Researcher: The target is dihydroneopterin aldolase from Bacteroidaceae: MKATDMYIIMKGIKLYAFHGVMEQERKIGANFIIDIKIKTDFSKAAISDSLEETISYADIFNDIRKEMEIPSQLLENVCQRICNRLFLSYSTIEYINIRLFKENPPMNSNSDTVGVEMNYER

The starting binder is a nanobody: ELQLVESGGGLVQAGGSLTVSCAASGRSFKDLAVGWSRQAPGKERELVAVITTKDKPTYADTVKGRFTISRDNAKNTLYLQMNSLKPEDTAMYYCAAQGQGSSPWKYWGQGTQVTVSG

Structure prediction before any mutation:
């Protein structure tokens, strides 16, 4: 029995942050939701039950939070920074899907959220 | 047991170039991810560049386009070519190699000092 295509998934990461093209958005802030799916080989952890053989969810969250604390105008730029940090920090990551949503956006009052989805290969 | 020794640090004027090297001994590093970190006085250690087991490099945003990581598996040596150096690049530069699993950086050298004046 051999595992293929292994992913770490974190959905619904909620963070308050200060991203936006409008200056007022960067001063006031908004709630953001992040979904992330990370392809990495943790087959050894699946056998050994060892945290050392996989990537800690807490470490991934801390990396995301650190990048979210830096304001950007574009959500695309935030996604780029998050994923570059993850690829730099964890050499076994092969692929990342990330979705970044802003709740209650001021520019489109007809939507509960707006966001971007990006896919990255190393 | 893997051991890492850095060399090639020194004093360089802003805008200049410098290559630092890391000699690995005790075992081959060809099947490990390897990389460079740096620590400036009063700051946390930060990853600068990583090269994977598939020889794919990743760089910190602060050095992209200026620094190039490479390795020579036959010589068991890792390199960091640093161009267009800035005073902000002044730091102790450490070579690192990945251990197993989610603890990505198990092996560390003692560092080589790079000082950029100007």
């Amino acid at each position: 029995m051999k595992a293929t295509d292994m992913y770490i998934i974190m959905k619904g990461i909620k963070l308050y942050a200060f991203h936006g093209v409008m200056e007022q958005e960067r001063k006031i802030g908004a709630n953001f939701i992040i979904d992330i799916k990370i392809k990495t080989d943790f087959s050894k952890a699946a056998i050994s039950d060892s945290l050392e053989e996989t990537i800690s969810y807490a470490d991934i969250f801390n990396d995301i939070r650190k990048e979210m604390e830096i304001p950007s105008q574009l959500l695309e730029n935030v996604c780029q920074r998050i994923c570059n940090r993850l690829f730099l920090s964890y050499s076994t990551i092969e692929y990342i899907n990330i979705r970044l949503f802003k709740e209650n956006p001021p520019m489109n009052s007809n939507s509960d959220t707006v966001g971007v989805e990006m896919n990255y290969e190393r | 047991e893997l051991q890492l020794v850095e060399s090639g640090g020194g004093l360089v004027q802003a805008g200049g170039s410098l290559t630092v090297s890391c000699a690995a001994s005790g075992r081959s590093f060809k099947d490990l991810a390897v990389g460079w970190s740096r620590q400036a006085p009063g700051k946390e250690r930060e990853l600068v560049a990583v090269i994977t087991t598939k020889d794919k490099p990743t760089y910190a945003d602060t050095v992209k386009g200026r620094f190039t990581i490479s390795r020579d598996n036959a010589k068991n040596t890792l390199y960091l070519q640093m161009n267009s150096l800035k005073p902000e690049d002044t730091a102790m530069y450490y070579c690192a190699a990945q251990g197993q699993g989610s603890s990505p950086w198990k092996y560390w050298g003692q560092g080589t000092q790079v000082t950029v004046s100007g």

Where do they meet?

Modeller: The site spans target helix residues N84, F87 and L88 and loop residues including E52, S91 and R122. Binder L47, V50 and T58 lie against target L88, while binder T52, K56 and T58 gather around target R122. CDR3 reaches target S91 and the stretch from E52 to I55. Numbering is sequential along each chain, with no antibody scheme. All structures and outcomes here are predictions, untested by experiment.

Researcher: What does L32I+V34M do to the binder?

Modeller: The modelled interface is essentially unchanged. Neither CDR1 position holds a steady target contact before or after, which may explain why these hydrophobic swaps matter little. The parent sequence, meaning the best so far, remains the starting one.

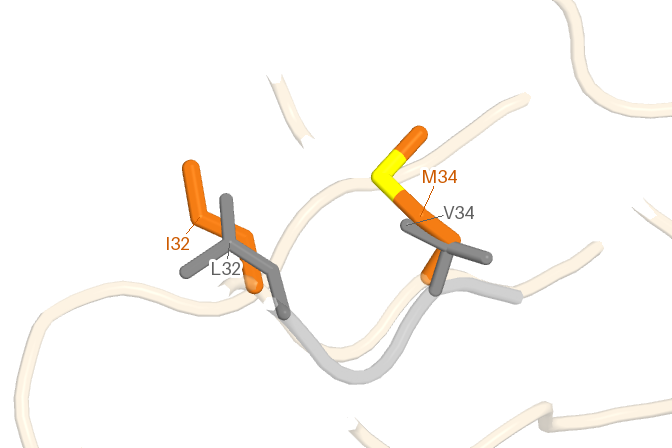
L32I+V34M, with old side chains gray and new ones orange; target residues, blue in close-ups, are too distant to appear. Only one of the repeated predictions is pictured each time, with dashes for its possible hydrogen bonds; the discussion ignores those that don't recur across predictions.

Researcher: And S102T, in CDR3?

Modeller: This candidate is level with the parent sequence and is not kept. The backbone hydrogen bonds to target E52 and T54 persist, as does packing against I55. Threonine's extra methyl group comes with added packing on target T54, but no evident benefit.

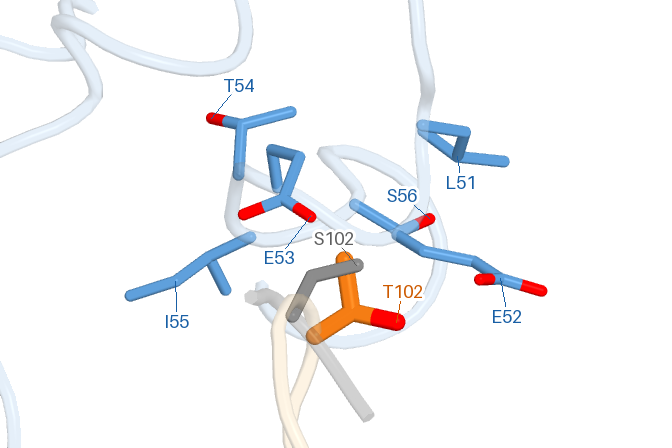
S102T beside target E52, T54 and I55.

Researcher: What about its neighbour, G101N?

Modeller: Again there is no real change, so glycine stays. Asparagine rests against target T92, while binder positions 101 and 102 lose their backbone hydrogen bonds to target E52. The gain and losses may offset each other.

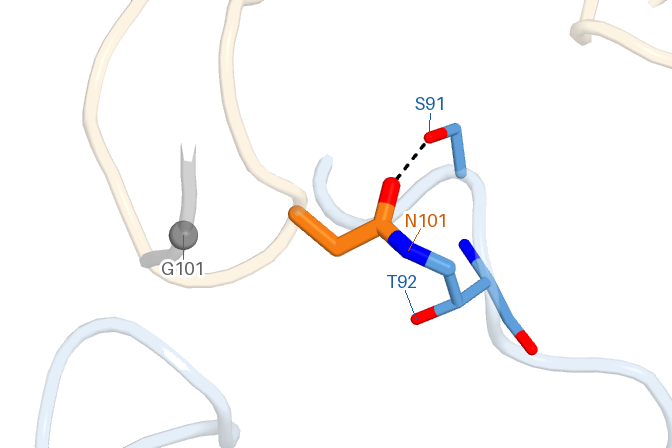
G101N near target S91 and T92, with the old binder laid onto the new pose.

Researcher: How does T58L fare in CDR2?

Modeller: The modelled interface deteriorates sharply. Threonine sits against target F87 and L88 and hydrogen-bonds to R122; with leucine, the binder has no reliable placement. Leucine is larger and lacks a hydroxyl, so crowding or the missing bond could be responsible.

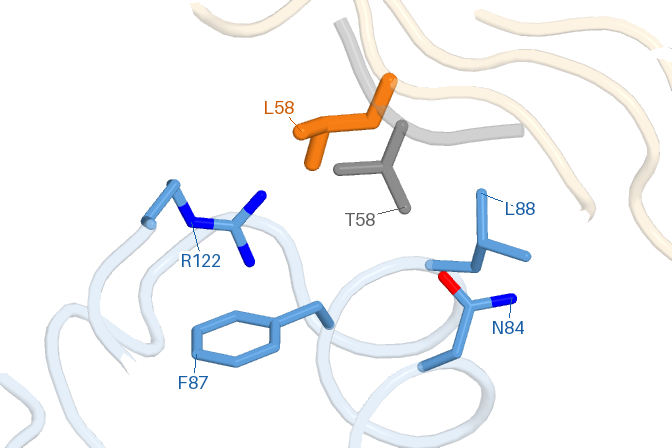
T58L with target N84, F87, L88 and R122.

Researcher: What happens with Q100T?

Modeller: The modelled interface improves, and this candidate becomes the parent sequence. Both glutamine and threonine at this CDR3 position only graze target E52 and E53, so their contacts do not explain the gain.

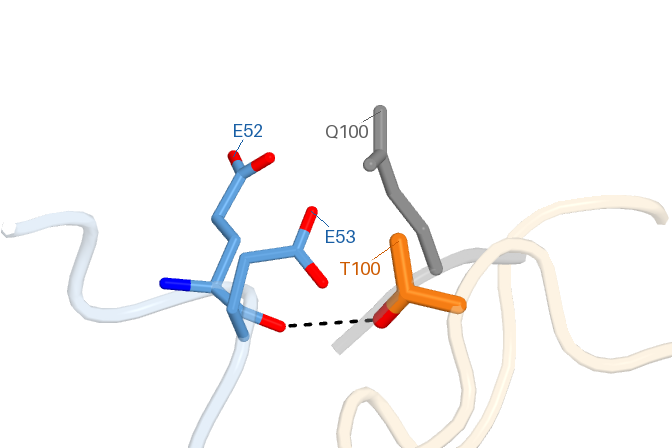
Q100T beside target E52 and E53.

Researcher: And T52Y, in CDR2?

Modeller: It brings a large deterioration. The small threonine lies against target R122, whereas the tyrosine candidate cannot be placed with confidence. An aromatic ring may need more room than this spot offers.

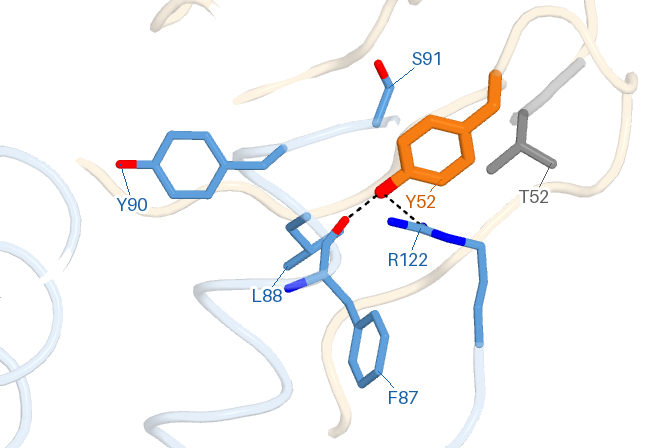
T52Y among target F87, L88, S91 and R122.

Researcher: What comes of A33V+S102K?

Modeller: The modelled interface deteriorates severely. In the parent sequence, CDR1 residue A33 brushes target S91, and binder S102 now lies against target E53 and T54, hydrogen-bonding to the E53 backbone. No dependable arrangement emerges for the candidate. Both mutations enlarge small residues, and either could be at fault.

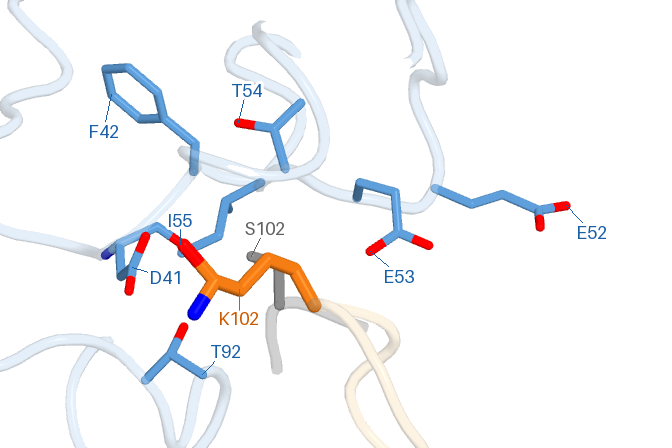
S102K, from A33V+S102K, near target E52, E53, T54 and I55.

Researcher: How about K56W+T100N?

Modeller: This pair falls far below the parent sequence. CDR2 residue K56 rests on target R122 and binder T100 skims target E52 and E53, but after mutation the binding geometry is uncertain. Rigid tryptophan may fit less well than flexible lysine, though its effect is not isolated.

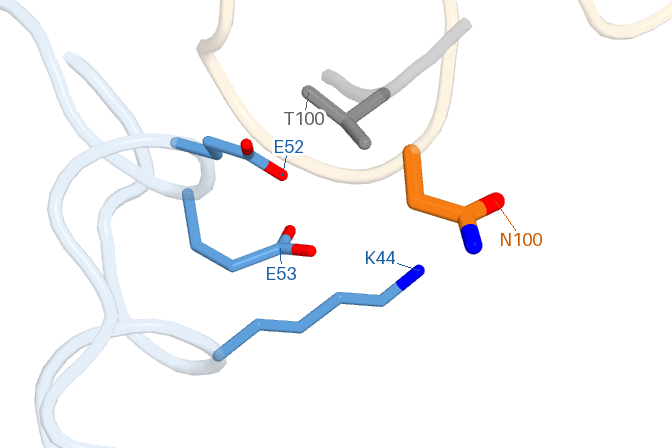
T100N, from K56W+T100N, with target K44, E52 and E53.

Researcher: What does T100G+G101R give?

Modeller: The modelled interface deteriorates. Binder position 100 keeps only a faint touch on target E52. At 101, glycine hardly reaches target T92, whereas arginine packs there and hydrogen-bonds to the target D41 backbone. It also brings positive charge near target K44. That repulsion, or the loss of binder T100, may outweigh the added contacts.

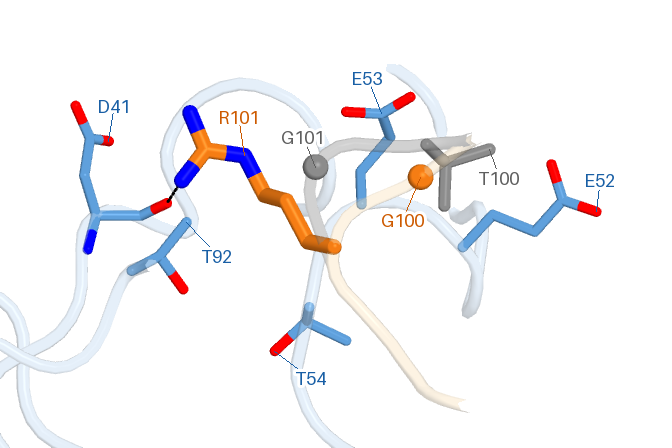
T100G+G101R near target D41, E52 and T92, with the old binder laid onto the new pose.

Researcher: And T58K+T100N?

Modeller: Here the deterioration is steep, leaving no trustworthy pose. A long, positive lysine replaces the threonine that fits against target F87 and L88 and bonds to the likewise positive R122. That looks unfavourable, but T100N, at the fringe of target E52 and E53, could share the blame.

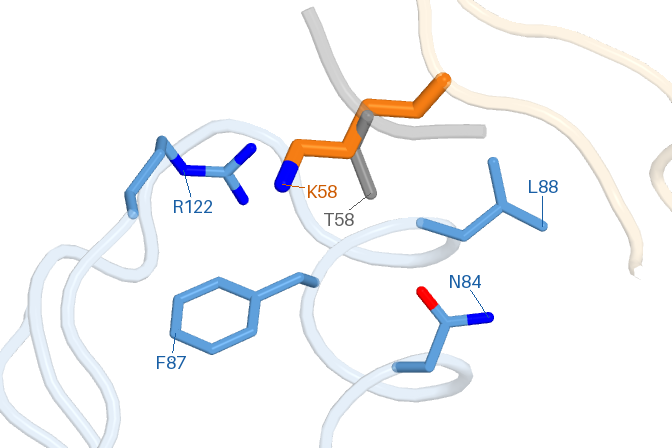
T58K, from T58K+T100N, with target F87, L88 and R122.

Researcher: What is the result of Y59V+S103N?

Modeller: The modelled interface improves, and both mutations enter the parent sequence. CDR2 position 59 bonds to target N84 through its backbone, which valine preserves. In CDR3, serine only grazes target E52, whereas asparagine packs against it and hydrogen-bonds to the target T54 backbone. Binder D61 also settles against target N84. The longer reach of asparagine plausibly helps, though this pair alone cannot show it.

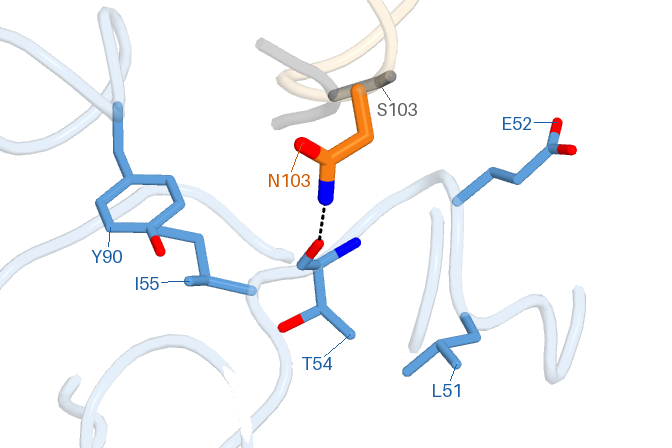
S103N, from Y59V+S103N, near target E52, T54 and Y90.

Researcher: How does K56E+N103Y compare?

Modeller: The modelled interface deteriorates greatly, and the binder's position becomes uncertain. Glutamate reverses the charge of the residue lying on target R122, and tyrosine puts a bulky ring where asparagine meets target E52 and T54. Although glutamate might be expected to attract arginine, the pairing hides each mutation's own effect.

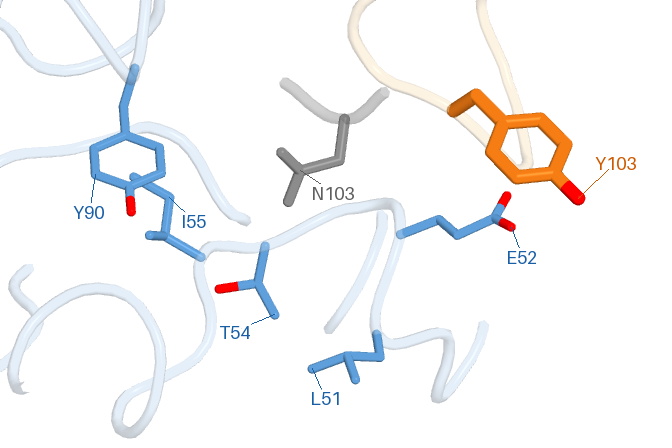
N103Y near target E52, T54 and Y90, with the candidate laid onto the earlier design's pose.

Researcher: What about V50T+P104K?

Modeller: With this pair the modelled interface improves, so both are carried forward. In CDR2, threonine keeps valine's packing on target L88 and adds a hydrogen bond to its backbone, offering a hydroxyl in a similar shape. In CDR3, proline has no steady contact, while lysine forms a salt bridge with target E52. Binder N103 also gains packing and hydrogen bonds with target T92. Any of these could contribute.

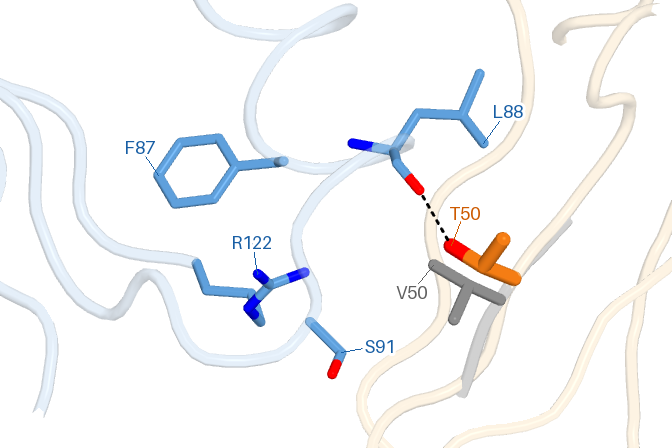
V50T, from V50T+P104K, beside target F87, L88, S91 and R122.

Researcher: And Q98A+K104N, both in CDR3?

Modeller: The modelled interface holds about steady, and the parent sequence stays. Alanine gives up glutamine's hydrogen bond to target S91, and asparagine trades the salt bridge with target E52 for a glancing contact. Both interactions therefore seem dispensable here.

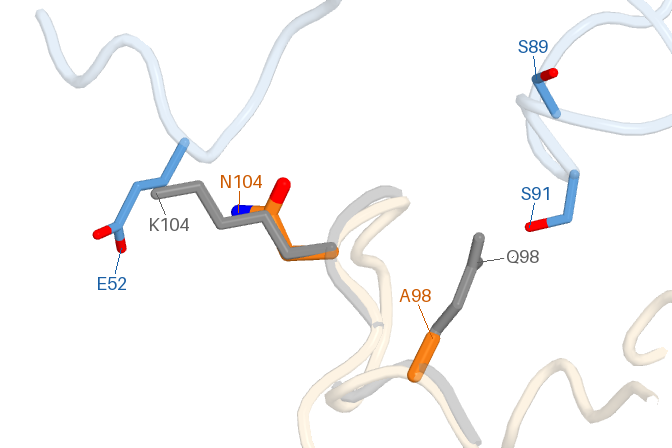
Q98A+K104N with target E52, S89 and S91.

Researcher: What does T52Y do in this parent sequence?

Modeller: Once more the modelled interface deteriorates sharply. Threonine lies against target S91 and R122, while tyrosine retains only S91. A salt bridge appears between binder framework residue E44 and target K66 without rescuing the candidate. The same outcome in both backgrounds suggests that position 52 needs a compact side chain.

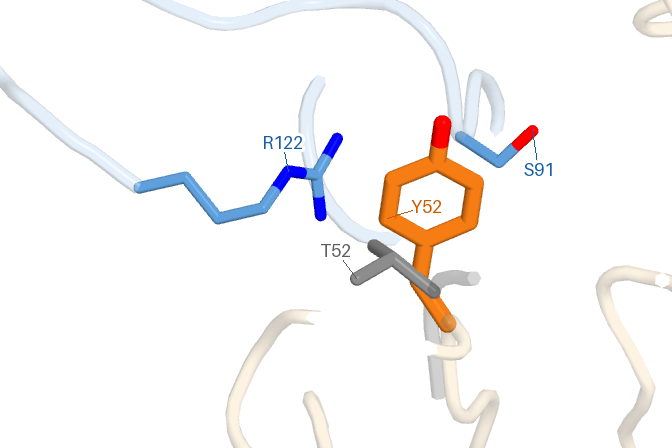
T52Y beside target S91 and R122.

Researcher: How does K30S+A33G fare in CDR1?

Modeller: It makes little difference and is not adopted. Position 30 has no lasting target contact either way, and glycine at 33 brushes target S91 just as alanine does. Both appear peripheral.

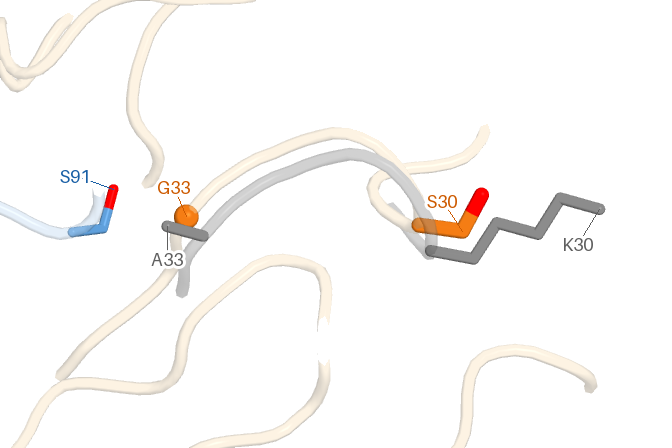
K30S+A33G with target S91.

Researcher: What about the reversal V59Y?

Modeller: The modelled interface is much the same, so valine stays. The backbone bond to target N84 survives; binder D61 loses its hydrogen bond to N84, and binder E44 gains a salt bridge with target K66. This tolerance suggests that S103N supplies most of the gain in Y59V+S103N, although the background now differs.

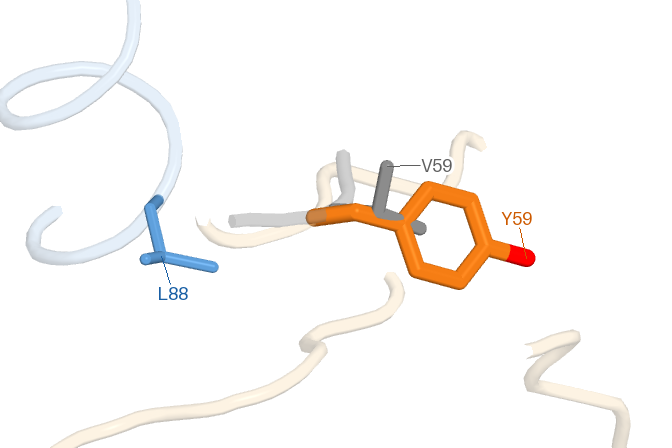
V59Y near target L88.

Researcher: And Q98N?

Modeller: There is no appreciable change, and glutamine is retained. The shorter amide still hydrogen-bonds to target S91. Binder K104 loses its salt bridge with target E52, another sign that this bridge may contribute little.

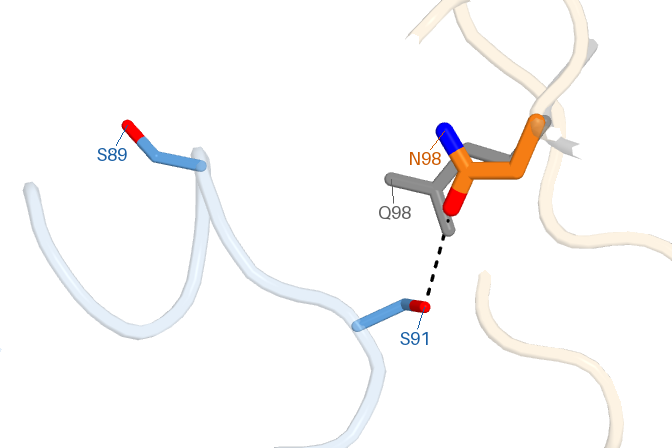
Q98N beside target S89 and S91.

Researcher: Which candidate is best overall?

Modeller: The one carrying V50T+Y59V+Q100T+S103N+P104K: ELQLVESGGGLVQAGGSLTVSCAASGRSFKDLAVGWSRQAPGKERELVATITTKDKPTVADTVKGRFTISRDNAKNTLYLQMNSLKPEDTAMYYCAAQGTGSNKWKYWGQGTQVTVSG

Its interface is confidently predicted and greatly improved over the starting one.

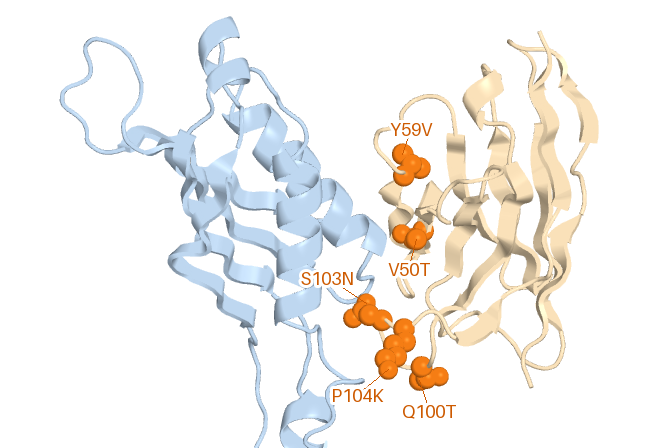
The whole final complex, with the target pale blue, the binder pale orange and side chains that differ from the start as orange spheres.

Researcher: What does this target want from a binder?

Modeller: The predictions favour compact CDR2 side chains around target F87, L88 and R122. Binder T50 and T58 combine packing with hydrogen bonding, T52 fits against target S91 and R122, and binder L47 and K56 add packing alongside. Target N84 is held by binder D61 and the backbone of position 59, where valine and tyrosine both serve.

In CDR3, they favour threonine at 100, for unclear reasons, and a modest polar side chain at 103, where asparagine packs against target Y90 and T92 and hydrogen-bonds to S91 and T92. The polar contacts of binder Q98 and K104 appear optional.

They argue most directly against tyrosine at binder position 52 and leucine at 58. A33V+S102K, K56W+T100N, T58K+T100N, K56E+N103Y and T100G+G101R are disfavoured as pairs, suggesting caution with added bulk at close contacts and with positive charge beside target K44 or R122.